Side-chain substitutions in a minibinder against integration host factor

The starting design is a 92-residue minibinder modelled with its first and third helices resting against integration host factor from Rhodococcus qingshengii. All structures and binding effects described here come from computation, not experiment.

Target: MAFPVQTVEQRTVSLSRAIEVRKLRSVLLSSVRSGKMTVPELFVRSSVDEVVRKTKVSTLIHALPGFSAESATALIENLCIPDSRRVGGLNRFQREALIAALVDP

Starting design: GEEEDDEERDRRDYERMKRYVAAALRMLIEKNKGDPELRRLLEKALEAFERVPVSPAMLQKLLVILFKLNSKRHSRDQILRGLRELFEEMEQ

Folding the sequences together gives this model.
């Protein structure tokens, strides 16, 4: 019976992928924190990088030097970006607004 | 998602931003009663905003200006110039 074996294998692959995604996001956020990855560079990479696309905007802003969780939330709220929004869900105009606000906060 | 899902999300975002900007302008007009030049420009901006269609690009520019006004990290004169320029563009 192939169903039980395929089901177990599918769950195992899904768990391994989730662990790998968490590791990749941790590396991404560390690179943002250290300045190795700028926000404009991150938006460019989002076109080909699912981990970037699925990162919450608030989490991204909080990783930047000089931001607290409170100030990150305040920034995206003032740009009328929903708190649950992920990088991949920002259109061109929202990306430009965020970059402009970050350049001269 | 489907193409319709992305278009629907963008439309909801645009309408939310329009409502937010109008509310923010009204609040700033009330809070700046003691600054007649700033209040007058804010009132003109709100009037133009409600009268003419606003492109997504223009809406984004206005959001950034309002954010900077609330942050108080920019000089009053810088904010007034930005509002005047945006208002003139909206009146075209």
């Amino acid at each position: 019976m192939a169903f039980p074996v395929q089901t177990v294998e599918q769950r195992t692959v899904s768990l391994s992928r989730a662990i790998e995604v968490r590791k990749l996001r941790s590396v991404l956020l560390s690179s943002v924190r250290s300045g190795k990855m700028t926000v404009p560079e991150l938006f460019v990479r989002s076109s080909v990088d699912e981990v970037v696309r699925k990162t919450k905007v608030s989490t991204l802003i909080h990783a930047l030097p000089g931001f607290s969780a409170e100030s990150a939330t305040a920034l995206i709220e003032n740009l009328c970006i929903p708190d649950s929004r992920r990088v991949g869900g920002l259109n061109r105009f929202q990306r430009e607004a965020l970059i402009a606000a970050l350049v001269d906060p | 998602g489907e193409e319709e899902d992305d278009e629907e999300r963008d439309r909801r975002d645009y309408e939310r931003m329009k409502r937010y900007v109008a509310a923010a302008l009204r609040m700033l007009i009330e809070k700046n009663k003691g600054d007649p030049e700033l209040r007058r420009l804010l009132e003109k901006a709100l009037e133009a905003f409600e009268r003419v269609p606003v492109s997504p690009a223009m809406l984004q520019k206005l959001l950034v200006i309002l954010f900077k006004l609330n942050s108080k990290r920019h000089s009053r004169d810088q904010i007034l110039r930005g509002l005047r320029e945006l208002f003139e563009e909206m009146e075209q």

On binder helix 1, Asp13 forms a salt bridge with target Arg85 and a hydrogen bond with target Gln94, while Tyr20 lies against target Asn78 and Cys80. Binder helix 3 runs from target Phe93 past Ala97 and Ala100, placing its Phe67 against target Leu75, Asn78 and Ala101. Every substitution below is in the binder, and each mutant is compared with the parent sequence, the best design up to that point.

The p.Phe67Tyr and p.His74Lys changes together are predicted to hurt binding. Tyrosine keeps the phenylalanine's contacts and adds target Leu79, but the loop lysine loses the histidine's hydrogen bond to target Asp104. The loop may therefore be responsible, although the effects are not separated.

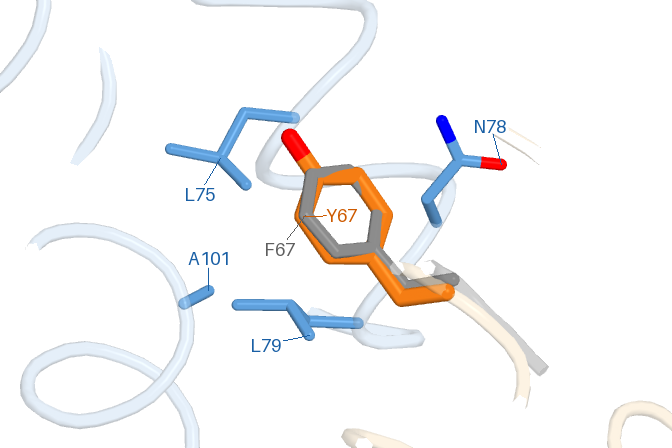
Binder p.Phe67Tyr beside target Leu75, Asn78, Leu79 and Ala101, with the old side chain gray, the new one orange and target residues blue. Throughout, dashed lines are the polar contacts of just the one model drawn; the text counts only contacts that most of the models share.

With p.Arg9Ala and p.Phe67Asp, the complex is likely much looser than the parent's. No reliable arrangement emerges. Alanine would give up binder Arg9's hydrogen bond to the target Gly89 backbone, and aspartate would bring a charge to a largely nonpolar patch.

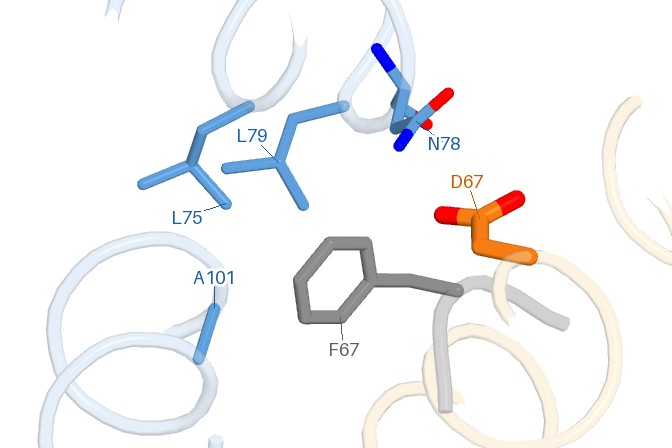
Binder p.Phe67Asp with target Leu75, Asn78, Leu79 and Ala101.

For this binder, p.Arg9Tyr with p.Lys68Arg is expected to hinder binding severely. The mutant's placement is uncertain. Binder Lys68 only grazes target Ala100 and arginine preserves its charge, so suspicion falls on position 9, where a rigid ring may not follow arginine's path along target Arg85 and Gly89.

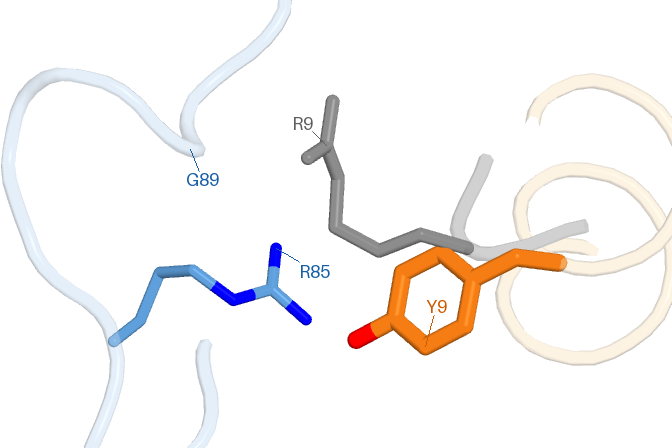
Binder p.Arg9Tyr, superimposed on the parent's pose, with target Arg85 and Gly89.

The p.Tyr20Gln, p.Ser71Gly mutant has a far looser predicted grip than its parent. Its position on the target is unresolved. Binder Tyr20 supplies packing and a hydrogen bond to target Asn78. Binder Ser71 has no persistent target contact, but glycine could weaken helix 3.

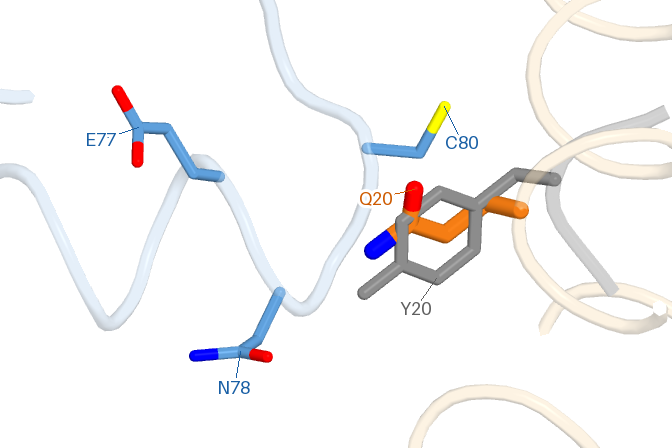
Binder p.Tyr20Gln with target Glu77, Asn78 and Cys80.

Under p.Ala57Pro and p.Arg73Met, modelled binding is greatly impaired. The mutant cannot be placed with confidence. Binder Arg73 has no lasting target partner in the parent, whereas Ala57 rests on target Phe93, and a second proline directly after Pro56 might distort that part of the helix.

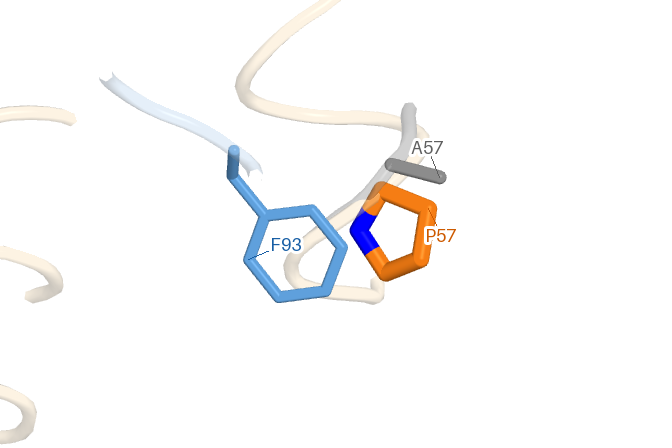
Binder p.Ala57Pro with target Phe93.

Combining p.Phe67Trp with p.Arg73Asn sends predicted affinity sharply down. The contacts do not explain this. Tryptophan meets the same target residues as phenylalanine, position 73 stays out of steady contact, and binder Lys68 even gains a salt bridge to target Asp104.

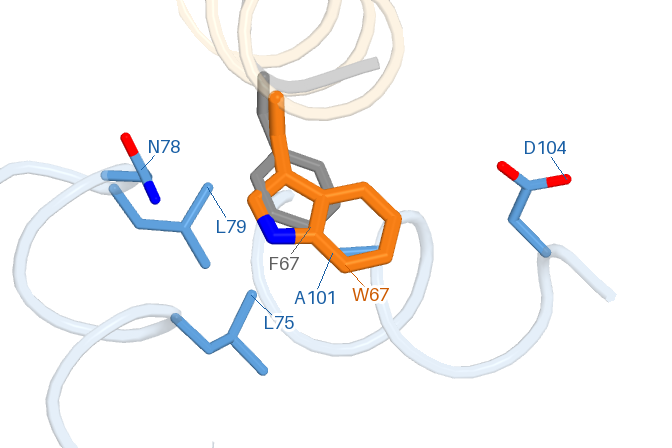
Binder p.Phe67Trp with target Leu75, Asn78, Leu79, Ala101 and Asp104.

The p.Asp13Ser and p.Phe67Leu changes are computed to hurt binding badly. No dependable model of the complex results. Serine cannot reproduce binder Asp13's salt bridge to target Arg85, and leucine, though hydrophobic, lacks a ring's broad face. Either could account for the decline.

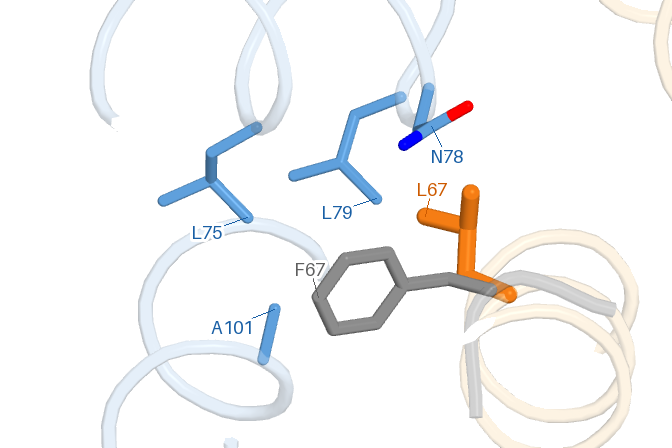
Binder p.Phe67Leu, overlaid on the parent's pose, with target Leu75, Asn78, Leu79 and Ala101.

A binder bearing p.Tyr20Gln and p.Ala57Glu likely forms a much looser complex. Its geometry is in doubt. Besides removing the ring that covers target Asn78 and Cys80, the pair would set a carboxylate against target Phe93, plausibly a poor neighbour for it.

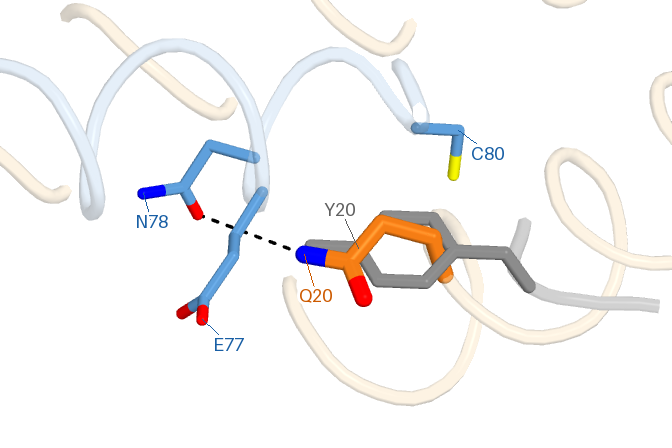
Binder p.Tyr20Gln near target Glu77, Asn78 and Cys80.

Together, p.Phe67Lys and p.Arg73Val are predicted to hinder binding greatly. No trustworthy pose is found. Since binder Arg73 is not steadily engaged, the likelier cause is the exchange of a ring for a flexible, charged chain beside target Leu75 and Ala101.

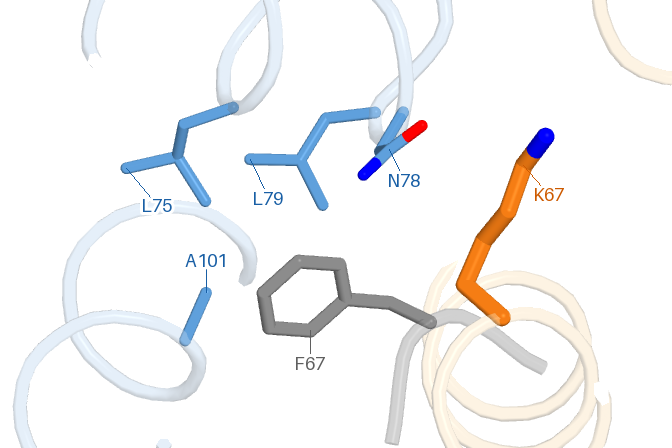
Binder p.Phe67Lys with target Leu75, Asn78, Leu79 and Ala101.

With p.Pro56Ile and p.Lys68Pro, the modelled grip is far looser than before. The binding mode is unclear. Isoleucine alters binder Pro56's packing against target Phe93, while proline at 68 cannot donate a backbone hydrogen bond and may bend helix 3.

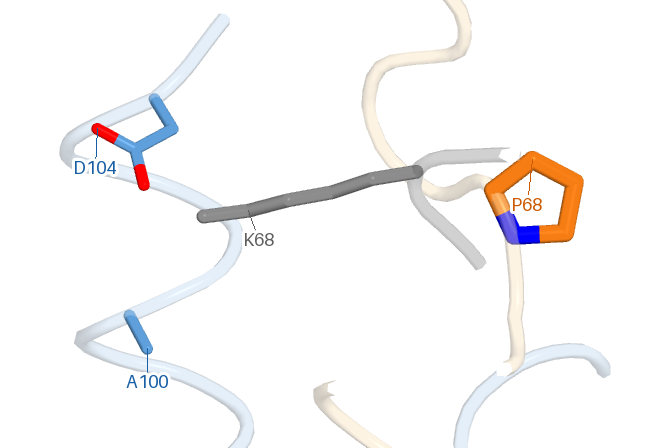
Binder p.Lys68Pro with target Ala100 and Asp104.

Binding under p.Tyr20Gln and p.Phe67Asn is expected to be impaired. Binder Gln20 retains target Cys80 but releases Asn78, and binder Asn67 trades the ring's packing for a hydrogen bond to the target Asn78 backbone. Binder Val64 also leaves target Ala97 and Ala100, and Arg9 loses its bond to target Gly89. The new polar contact apparently cannot repay these losses.

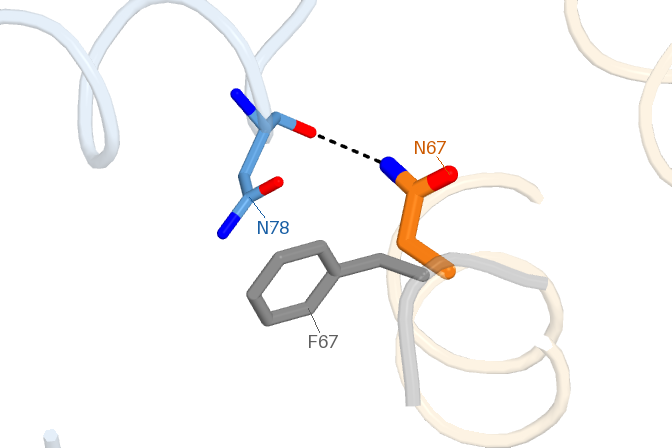
Binder p.Phe67Asn with target Asn78, the parent being superimposed on the mutant's pose.

Pairing p.Phe67Tyr with p.Lys68Trp raises predicted affinity. Tyrosine preserves the packing on target Leu75, Asn78 and Ala101, tryptophan brushes target Ala100 and Ala101, and binder Asn70 gains a hydrogen bond to target Asn78. The contrast with the earlier Tyr67 mutant suggests that the accompanying substitution matters. Both substitutions enter the parent sequence.

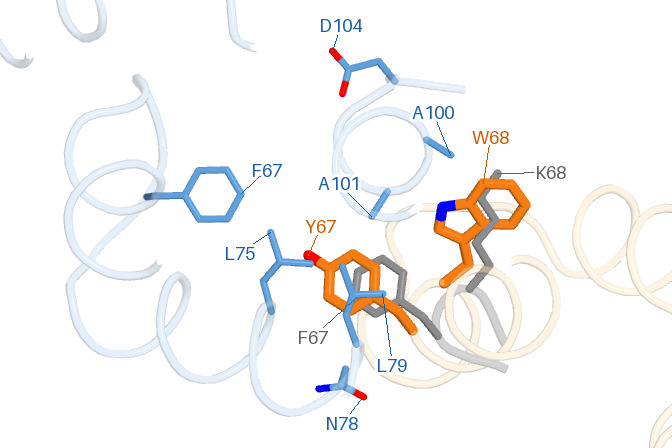
Binder p.Phe67Tyr and p.Lys68Trp with target residues including Leu75, Asn78, Ala100 and Ala101.

The p.Ala24Lys and p.Gln60Met changes are predicted to help binding. Lysine reaches target Asn78 with a hydrogen bond where alanine had no stable contact. Methionine keeps glutamine's contacts with target Phe93 and Ala97 and adds Gln94, and its nonpolar chain probably suits this surface better. Binder Tyr20 also gains a bond to the target Glu77 backbone. The pair is carried forward.

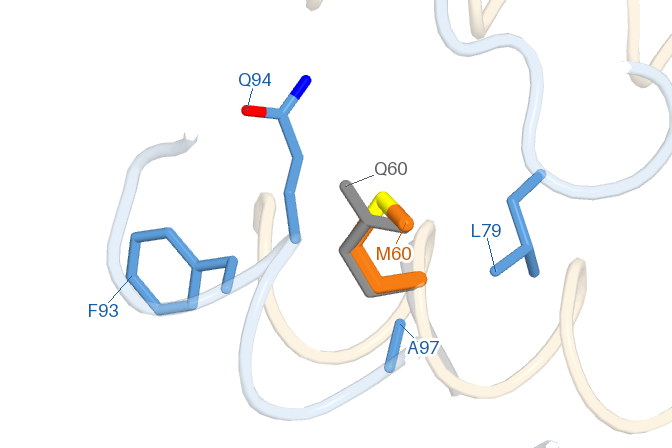
Binder p.Gln60Met with target Leu79, Phe93, Gln94 and Ala97.

The complex formed with p.Tyr20Gln and p.Gln78Ala is likely tighter than the parent's. Binder Gln20 keeps only target Cys80, but Lys24 takes over tyrosine's bond to the target Glu77 backbone and packs against target Asn78 instead of bonding to it. Binder Leu63 gains target Cys80 as Arg16 leaves it, and Ala78 gives up a faint touch on target Pro105. The earlier Gln20 mutants lacked Lys24, which may be what makes the ring dispensable, though their accompanying substitutions also differed. This mutant becomes the parent sequence.

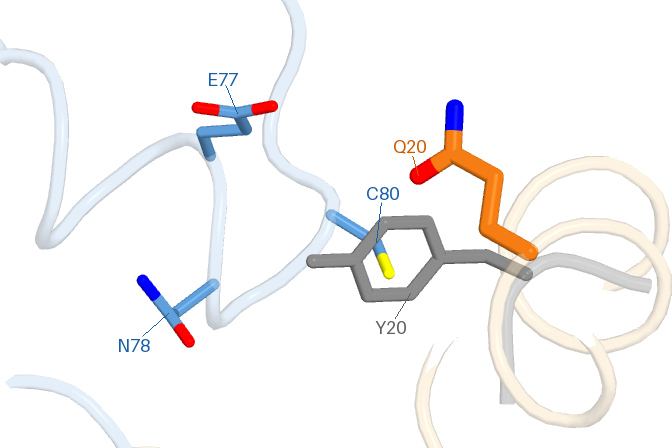
Binder p.Tyr20Gln alongside target Glu77, Asn78 and Cys80.

For this binder, p.Ala57Lys with p.Tyr67Arg is computed to hinder binding markedly. Binder Lys57 still meets target Phe93, but Arg67 abandons target Asn78 and Ala101, keeping Leu75 and reaching Pro105. Binder Lys24 loses target Glu77 and Asn78, and Val64 loses target Ala101. New bonds from the binder loop to target Asp104 and Pro105 seem insufficient compensation.

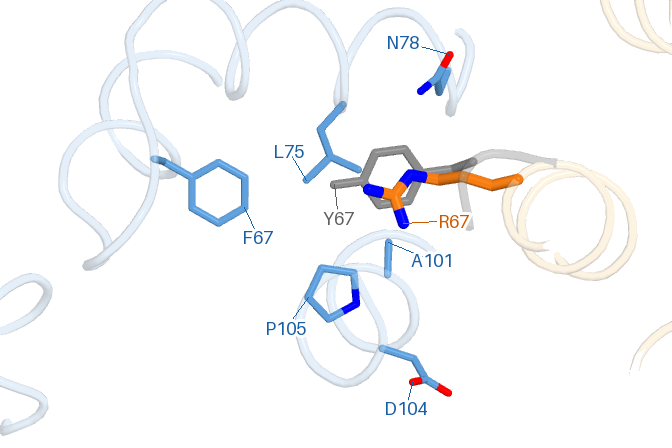
Binder p.Tyr67Arg with target residues including Leu75, Asn78, Ala101 and Pro105.

The p.Arg16Met, p.Asn70Ala mutant's predicted grip is about as tight as before. Methionine exchanges arginine's packing on target Pro82 for a glancing contact with Cys80, and alanine drops the hydrogen bond to target Asn78. Neither original contact appears essential, and the parent sequence stands.

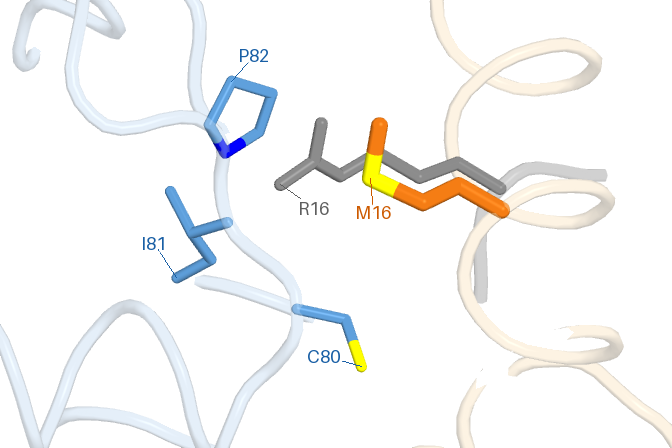
Binder p.Arg16Met with target Cys80, Ile81 and Pro82.

Under p.Arg16Lys and p.Leu63Ile, computed binding is impaired. Binder Lys16 leaves target Pro82, Ile63 keeps leucine's contacts with target Leu79 and Cys80, and Lys24 loses its bond to the target Glu77 backbone. Because the previous mutant tolerated losing Pro82, isoleucine's branching or the lost bond may matter more.

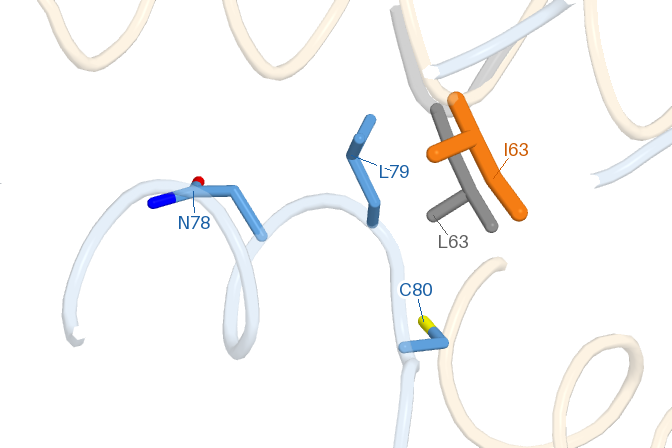
Binder p.Leu63Ile with target Asn78, Leu79 and Cys80.

With p.Asp13Leu and p.Arg16Gln, predicted affinity falls steeply. Leucine forfeits the salt bridge to target Arg85 and the hydrogen bond to Gln94, and glutamine loses target Pro82. Binder Arg9 no longer packs on target Arg85 or Gly89, and Asp10 loses its bond to target Asn91. As with the serine mutant, the result suggests that Asp13 anchors this end of helix 1.

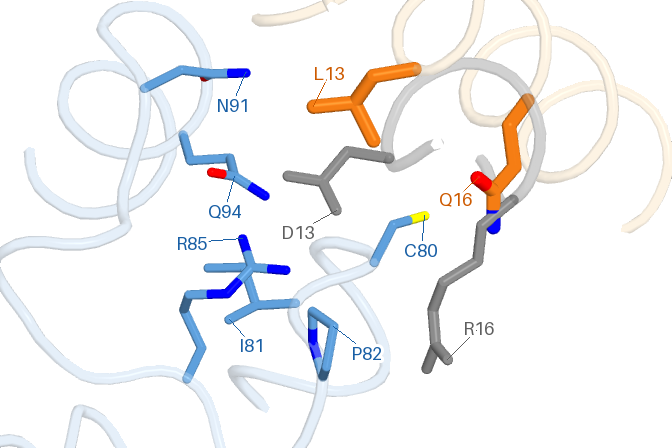
Binder p.Asp13Leu and p.Arg16Gln with target residues including Pro82, Arg85, Asn91 and Gln94.

The p.His74Gly and p.Gly82His changes are expected to help binding. Binder Gly74 only skims target Asp104 and Pro105, while His82 on helix 4 takes up the packing on Pro105 that His74 provided. Binder Trp68 and Ala78 also close on that proline, and Trp68 bonds to the target Val103 backbone. Removing the loop side chain may let the target's tail settle between helices 3 and 4. Both substitutions are retained.

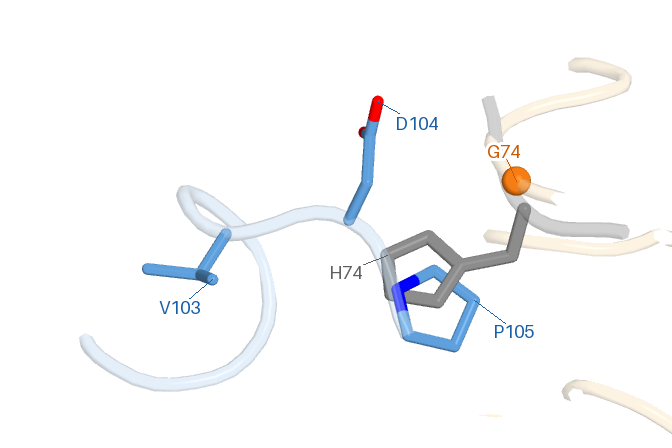
Binder p.His74Gly with target Val103, Asp104 and Pro105.

This mutant is the best design overall, with a confidently modelled interface and far better predicted binding than the start. It carries p.Tyr20Gln, p.Ala24Lys, p.Gln60Met, p.Phe67Tyr, p.Lys68Trp, p.His74Gly, p.Gln78Ala and p.Gly82His.

Final design: GEEEDDEERDRRDYERMKRQVAAKLRMLIEKNKGDPELRRLLEKALEAFERVPVSPAMLMKLLVILYWLNSKRGSRDAILRHLRELFEEMEQ

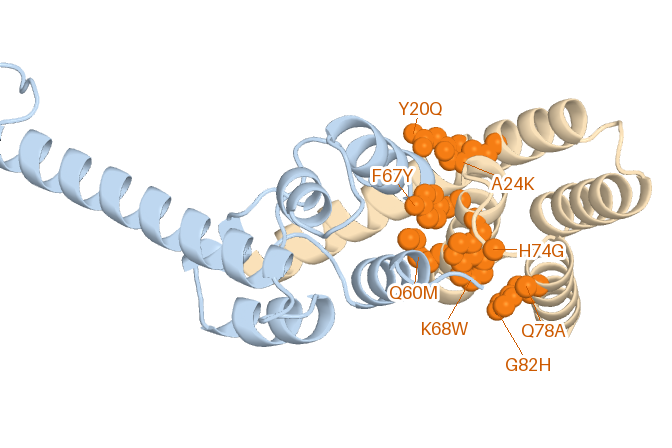
The whole final complex, with the target pale blue, the binder pale orange and side chains differing from the start as orange spheres.

Because the substitutions come in pairs, preferences at single positions remain inferences. On binder helix 1, the predictions favor an acidic residue at 13 facing target Arg85 and Gln94, arginine at 9 reaching the target Gly89 backbone, and a hydrogen-bond donor near target Glu77 and Asn78, supplied by Tyr20 or by Lys24 alongside Gln20. On helix 3 they favor nonpolar packing, with Pro56, Ala57 and Met60 against target Phe93, Leu63 against target Leu79 and Cys80, and Val64 over the target's alanines. Binder position 67 does best with a single aromatic ring, phenylalanine or tyrosine, against target Leu75, Asn78 and Ala101. Around target Pro105, the favored combination is binder Trp68, Ala78 and His82, with glycine at 74.

Binder positions 16 and 70 appear to allow some latitude. The predictions argue against removing the charges at 9 and 13, introducing proline or charge at 57, placing proline at 68, or replacing the ring at 67 with tryptophan, leucine or a charged or small polar side chain.